# A minibinder against the deacylase YbaK

The starting design is a 75-residue minibinder that lays a strand alongside a strand of its target, the Cys-tRNA(Pro)/Cys-tRNA(Cys) deacylase YbaK from Actinomycetes, with a loop and a helix covering the neighboring surfaces. All structures and binding effects described here are inferred by computation, not observed in experiments.

Target sequence: MYVDTDPRWADTAVFVEHYGRELLERSANCVVVAGRRGGETTLAACVVLSTARVDVNGVVRRQLGARKASFASMDTATGETGMEYGGITPLGLPADWPLLVDPAVVDLPYVLVGSGRRRGKLLVPGKAFAELPGAVVLKGLGVA

Starting binder: SKYGKNSFPVFVIEIDEKTLSVTIKKYIIYLKDGKFVNFKNGRLSNSKEVPMTEEEIKIVEEVRKLLEEALKKNQ

Structure prediction before any mutation:
């Protein structure tokens, strides 16, 4: 698993130690990203399997029409969503945010994701993520 | 789904750290004006609690047991 500045790295490792690989393979991370262009910032969410990393500088940057793309800071992610660090979830994000979803998430019968709080989880049919308003299913979003 | 085109099921998993127990309830979330609202004040807006099917109970119980076992190990 490749880790650079992804704020979810520590949560994934802790998750495996506490809950085991069985639940990790049914889990998805919701990662907040920032695309920058012409002095403007666009915030978006990416949903990928917990075993994958987000192709931020490739697929995400192009999808957002951005010159640069990066993971949002912890303060930005929590402040903009009203959610807690480690609990960010694709359900209930700001309505004007692009929601990018990897096909591998859609293909799972049920997916474990955050609840918006550090405690608690949601279990959601994978197909539902393709039906969320504004969702875009992007091949190559998650990289193993 | 049987609950309408703009709806889908969500299983909300609540963890009680004092009792080390895990509670799971099923809700149907409906899109209102094409939008969801996150957990605010401990509740999903635009949702309705519904019973689980027998197959859903099996899936949920597997997840509940794994979570409870993990919580006990890290106590």
């Amino acid at each position: 698993m490749y880790v650079d500045t992804d704020p979810r790295w520590a949560d994934t490792a802790v998750f495996v130690e506490h809950y085991g690989r069985e639940l990790l393979e049914r889990s998805a991370n919701c990662v907040v990203v920032a695309g920058r262009r012409g002095g403007e910032t666009t915030l978006a969410a990416c949903v990928v399997l917990s075993t994958a990393r987000v192709d931020v500088n490739g697929v995400v940057r192009r999808q957002l029409g951005a010159r640069k793309a990066s993971f949002a800071s912890m303060d930005t992610a929590t402040g903009e969503t009203g959610m807690e660090y480690g609990g960010i979830t694709p359900l209930g994000l700001p309505a004007d945010w692009p929601l990018l979803v990897d096909p591998a998430v859609v293909d799972l019968p049920y997916v474990l994701v955050g609840s918006g709080r550090r405690r608690g989880k949601l279990l959601v049919p994978g197909k539902a993520f393709a039906e969320l308003p504004g969702a875009v299913v992007l091949k190559g979003l998650g990289v193993a | 789904s049987k609950y309408g085109k703009n709806s889908f099921p969500v299983f909300v998993i609540e963890i009680d750290e004092k009792t080390l127990s895990v509670t799971i309830k099923k809700y149907i979330i409906y899109l209102k004006d094409g939008k969801f609202v996150n957990f605010k004040n401990g509740r999903l807006s635009n949702s309705k609690e519904v019973p689980m099917t027998e197959e859903e109970i099996k899936i949920v119980e597997e997840v509940r047991k794994l979570l409870e076992e993990a919580l006990k190990k890290n106590q």

The binder's Phe11 and Ile13 make backbone hydrogen bonds with the target's Leu123 and Lys121. Binder residues Phe8, Val10 and Phe36 gather around target Leu91, and binder Phe39 rests on target Ser115 and Leu122. The binder's helix lies against target Tyr19, Leu23 and Tyr110. Salt bridges join binder Glu17 and Glu62 to target Arg119 and Arg26, respectively.

Each step makes substitutions in the binder and compares the result with the incumbent, the best design so far.

## 1. p.Ala70Glu

With p.Ala70Glu, the design is predicted to bind worse. This helix position lies against target Tyr19 both before and after. Glutamate may incur the cost of bringing a charge to the interface without finding a polar partner. The starting design remains the incumbent.

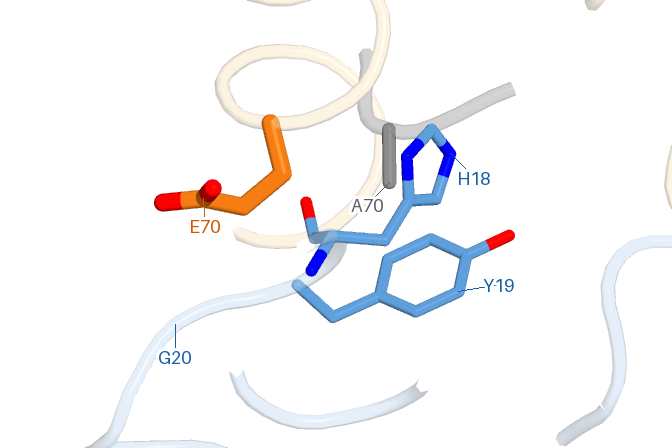
Close-up of p.Ala70Glu with target His18, Tyr19 and Gly20, showing the old side chain in gray, the new one in orange and target residues in blue. Each close-up shows one of several predicted models, with close polar atoms joined by dashes; only those that persist from model to model count as bonds in the text.

## 2. p.Glu14Asn and p.Asn74Gln

Together, p.Glu14Asn and p.Asn74Gln give worse predicted binding and are dropped. In the strand, position 14 loses its faint contact with target Arg117, while the longer Gln74 in the helix settles against target His18. Binder Glu17 also stops packing on target Arg119. Removing an acid near these arginines may hurt, but the two effects cannot be separated.

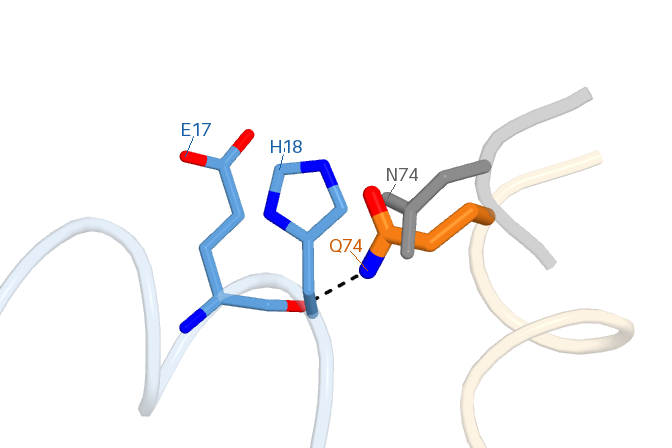
Close-up of p.Asn74Gln with target Glu17 and His18.

## 3. p.Glu17Met

The loop substitution p.Glu17Met is predicted to bind far worse. Glutamate lies against target Arg119 and forms a salt bridge with it, whereas uncharged methionine only grazes it. The lost charge pair is the likely cause, and Glu17 stays.

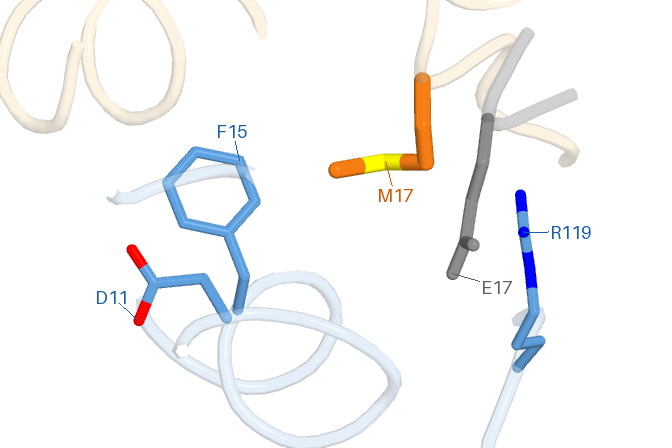
Close-up of p.Glu17Met with target Asp11, Phe15 and Arg119.

## 4. p.Asn38Val and p.Phe39Leu

Combining p.Asn38Val and p.Phe39Leu leaves predicted binding about the same. In this loop, Val38 firms up a marginal contact with target Gly92. Leu39 keeps target Ser115 and hydrogen-bonds through its backbone to target Arg117, but gives up target Leu122. Binder Glu17 again loses its packing. Gains and losses may cancel, and neither substitution is kept.

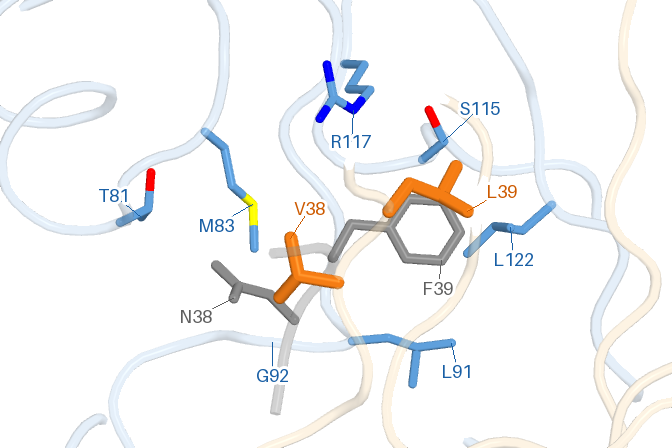
Close-up of p.Asn38Val and p.Phe39Leu with target residues including Gly92, Ser115, Arg117 and Leu122.

## 5. p.Leu66Phe and p.Ala70Met

The variant carrying p.Leu66Phe and p.Ala70Met is predicted to bind far worse. In the incumbent's helix, Leu66 meets target Glu22 and Leu23, and Ala70 meets target Tyr19. The variant cannot be placed reliably, so its contacts are unknown. Enlarging side chains one turn apart may crowd this face, and both are discarded.

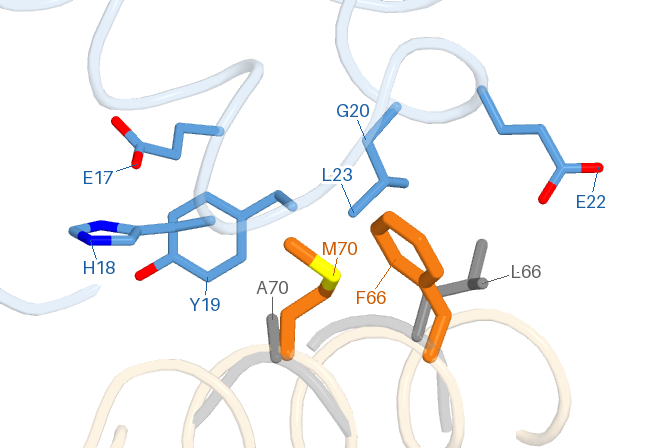
Close-up of p.Leu66Phe and p.Ala70Met, laid onto the earlier design's pose, with target Tyr19, Glu22 and Leu23.

## 6. p.Ile13Asn

Predicted binding is far worse after p.Ile13Asn. Asparagine still touches target Lys121, hydrogen-bonds to its backbone and reaches target Gly120, but the backbone-to-backbone bond is gone, as is binder Glu17's packing. Branched isoleucine favors strand geometry much more than asparagine does, so the pairing probably loosens. Ile13 is retained.

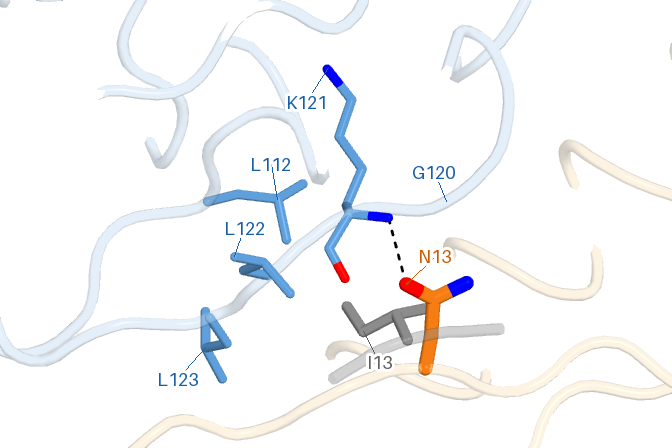
Close-up of p.Ile13Asn with target Gly120, Lys121, Leu122 and Leu123.

## 7. p.Pro9Phe

With p.Pro9Phe, predicted binding hardly changes. Proline in the binder's strand rests on target Pro125, which phenylalanine merely brushes. Binder Lys5 gains a salt bridge to target Glu131, which binder Phe8 also reaches, but binder Val10 and Glu17 lose packing on target Leu122 and Arg119. The exchange appears even, and the incumbent stands.

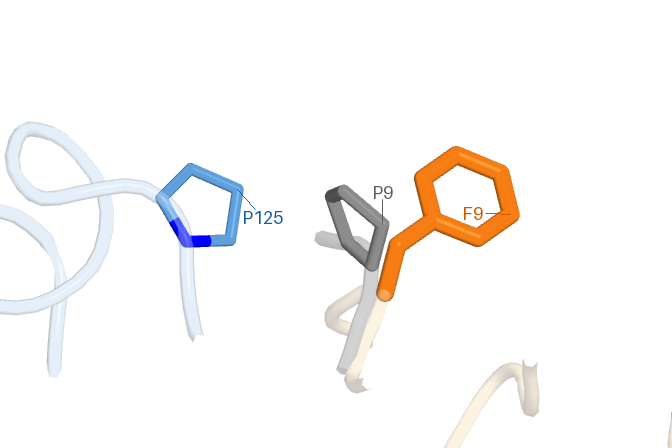
Close-up of p.Pro9Phe with target Pro125.

## 8. p.Val37Trp

The design with p.Val37Trp is predicted to bind better. Valine in this loop scarcely reaches target Gly92. Tryptophan spreads over target Leu91, Ser115 and Leu122 and hydrogen-bonds to the Ser115 backbone, while binder Phe39 shifts from Leu122 to target Met83. The large ring plausibly covers nonpolar surface beyond valine's reach. This variant becomes the incumbent.

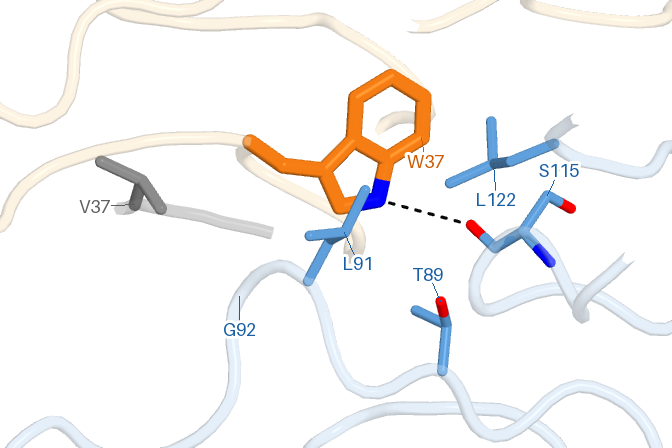
Close-up of p.Val37Trp with target Leu91, Gly92, Ser115 and Leu122.

## 9. p.Glu49Pro and p.Ala70Glu

Adding p.Glu49Pro and p.Ala70Glu gives better predicted binding, and both are carried forward. Loop position 49 has no lasting target contact in either form, though proline may stiffen the loop. Glu70 stays against target Tyr19 and now hydrogen-bonds to the backbone of target Gly20.

Elsewhere, binder Phe39 gains target Leu91 and Leu122, binder Val10 loses target Leu91 and Val124, and Trp37 loses its hydrogen bond. Binder Arg43 approaches the like-charged target Arg117. Since Glu70 alone fared worse in step 1, its effect may depend on context, and neither substitution can take sole credit.

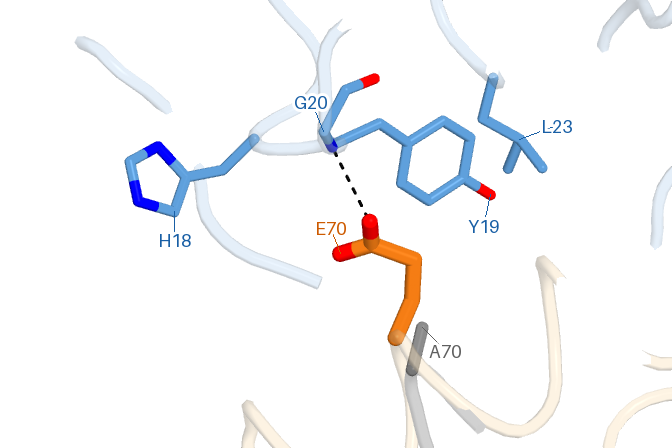
Close-up of p.Ala70Glu with target His18, Tyr19, Gly20 and Leu23.

## 10. p.Val60Tyr and p.Glu70Tyr

The helix pair p.Val60Tyr and p.Glu70Tyr is predicted to bind far worse and is not adopted. Position 60 remains without a stable target contact. Tyr70 touches target His18 and Tyr19, trading the Gly20 hydrogen bond for one to His18. Binder Glu56 gains a hydrogen bond to target Tyr110, but binder Val12 and Val63 lose target Leu122 and Leu123. Either bulky ring could be disturbing the fit.

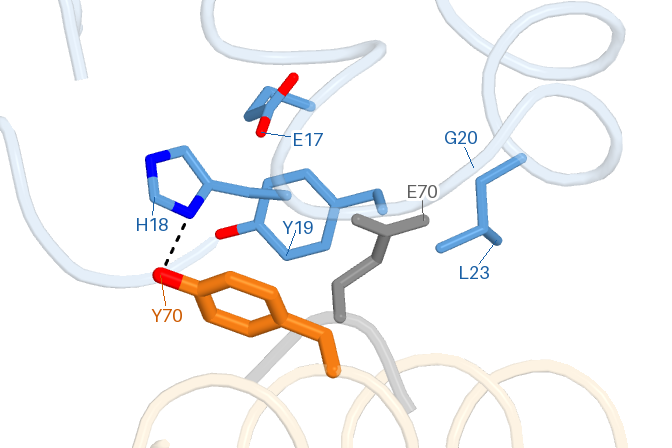
Close-up of p.Glu70Tyr with target His18, Tyr19, Gly20 and Leu23.

## 11. p.Glu56Val

After p.Glu56Val, predicted binding is far worse. Glu56 only skims target Tyr110, and the variant has no trustworthy placement. So faint a contact does not explain the loss, although valine's poorer fit to helical geometry may contribute. Glu56 stays.

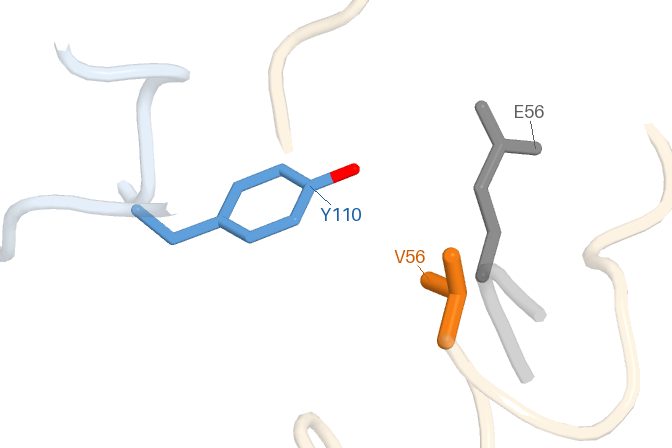
Close-up of p.Glu56Val with target Tyr110.

## 12. p.Leu67Arg and p.Glu70Ser

With p.Leu67Arg and p.Glu70Ser, the design is predicted to bind worse. Position 67 leaves target Leu23 for Tyr19 and a hydrogen bond to the His18 backbone. Position 70 exchanges its Tyr19 packing and Gly20 bond for packing on target Gly20 and Glu22 and bonds to the backbones of target Arg21 and Glu22.

Binder Ile15 and Glu17 gain packing, but binder Val63 and Leu66 lose target Leu123 and Glu22. The new polar contacts seem not to repay the helix's lost nonpolar ones, and the incumbent holds.

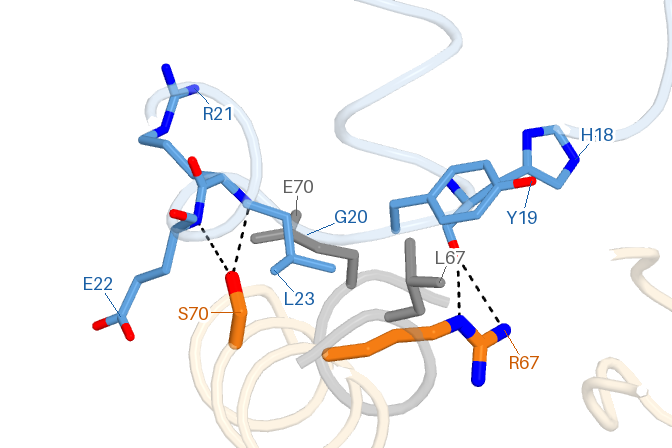
Close-up of p.Leu67Arg and p.Glu70Ser, with the old binder laid onto the new pose, showing target His18 through Leu23.

## 13. p.Asn74Ser

Predicted binding is essentially unchanged by p.Asn74Ser. At the end of the binder's helix, asparagine lies against target Tyr2, while the shorter serine just brushes target Met1. This peripheral contact appears dispensable, and the substitution is not kept.

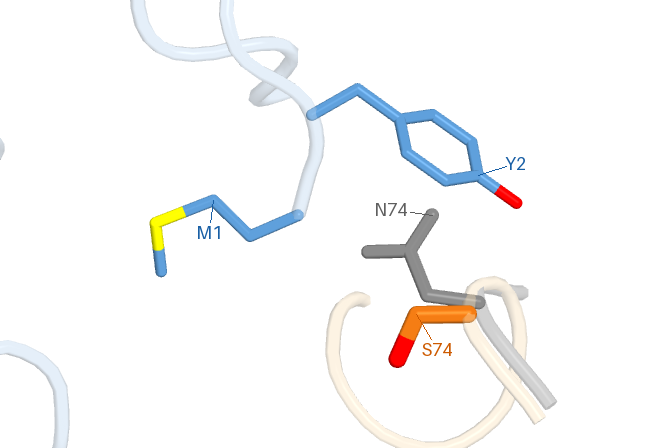
Close-up of p.Asn74Ser with target Met1 and Tyr2.

## 14. p.Ile15Leu

The strand substitution p.Ile15Leu is predicted to bind about as well as the incumbent. Isoleucine grazes target Arg119 and Lys121, whereas leucine makes a backbone-to-backbone hydrogen bond with Arg119. Extending the pairing brings no evident benefit here, so Ile15 remains.

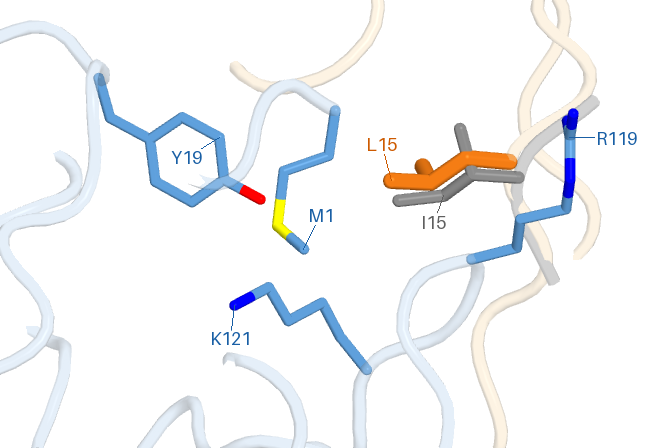
Close-up of p.Ile15Leu with target Tyr19, Arg119 and Lys121.

## 15. p.Phe39Ile

Making p.Phe39Ile yields a design predicted to bind better. Isoleucine keeps target Leu91 and releases target Leu122. Further along the loop, binder Asn41 meets target Gly82, and binder Asn41 and Gly42 form backbone hydrogen bonds with target Gly92 and Leu91, respectively. The smaller, branched side chain may let the loop settle closer, an effect not seen with leucine in the different setting of step 4. This variant becomes the incumbent.

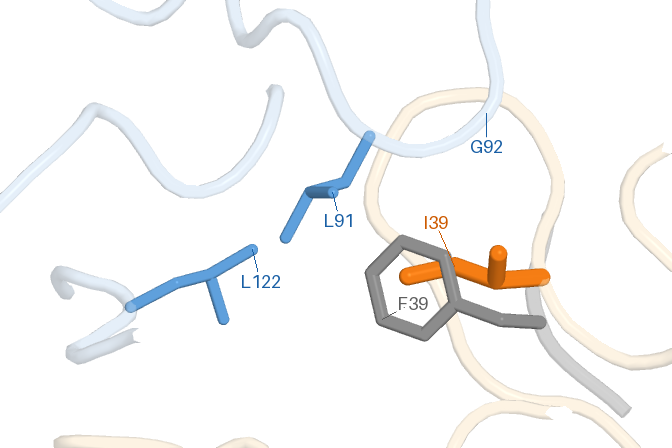
Close-up of p.Phe39Ile with target Leu91, Gly92 and Leu122.

## 16. p.Ile59Leu and p.Leu66Val

The helix substitutions p.Ile59Leu and p.Leu66Val give worse predicted binding and are set aside. Leu59 keeps target Tyr110 and adds target Leu123, and Val66 still meets target Glu22 and Leu23. The losses lie in the loop, where binder Ile39, Asn41 and Arg43 no longer pack on target Leu91, Gly82 and Arg117. A small change in the helix's seating may be passed on to the loop.

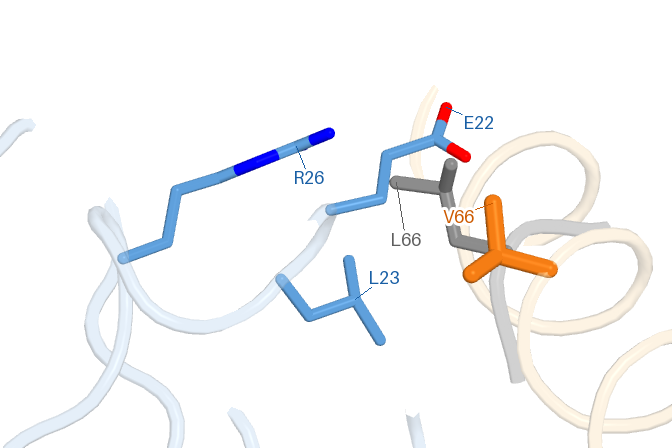
Close-up of p.Leu66Val with target Glu22, Leu23 and Arg26.

## The final design

The best design is that of step 15, carrying p.Val37Trp, p.Phe39Ile, p.Glu49Pro and p.Ala70Glu. It is predicted to bind far better than the start, with a confidently modelled interface.

Final binder: SKYGKNSFPVFVIEIDEKTLSVTIKKYIIYLKDGKFWNIKNGRLSNSKPVPMTEEEIKIVEEVRKLLEEELKKNQ

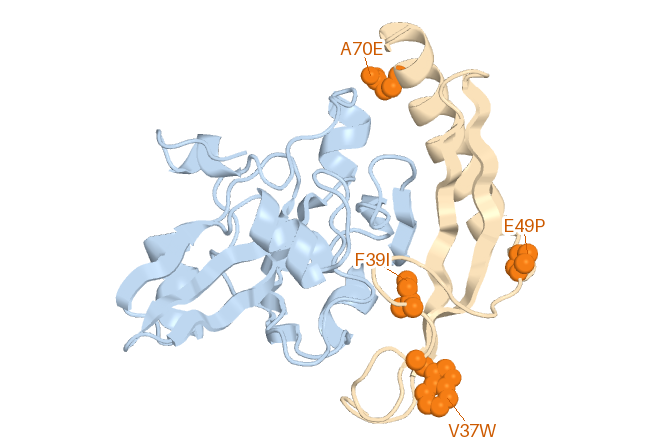
The whole final complex, with the target in pale blue, the binder in pale orange and side chains that differ from the start as orange spheres.

## What this target wants from a binder

The predictions favor a strand paired with target Lys121 and Leu123, with nonpolar, strand-forming side chains at binder positions 10 to 13. Asparagine at 13 is disfavored. Around target Leu91 they favor hydrophobic cover from binder Phe8, Phe36 and Ile39, with backbone hydrogen bonds from binder Asn41 and Gly42. Trp37 helps when introduced, and Glu17 is preferred to methionine in the starting design, but neither shows a firm target contact in the final model.

On the helix, the favored design keeps aliphatic side chains at binder positions 59, 63, 66 and 67 against target Tyr110, Leu123 and Leu23. Binder Glu62 pairs with target Arg26, and binder Glu70, accepted only alongside Pro49, bonds to the target's Gly20 backbone. The predictions argue against valine at binder position 56 and, on the evidence of paired substitutions, against bulkier residues on this helix or trading its nonpolar packing for hydrogen bonds.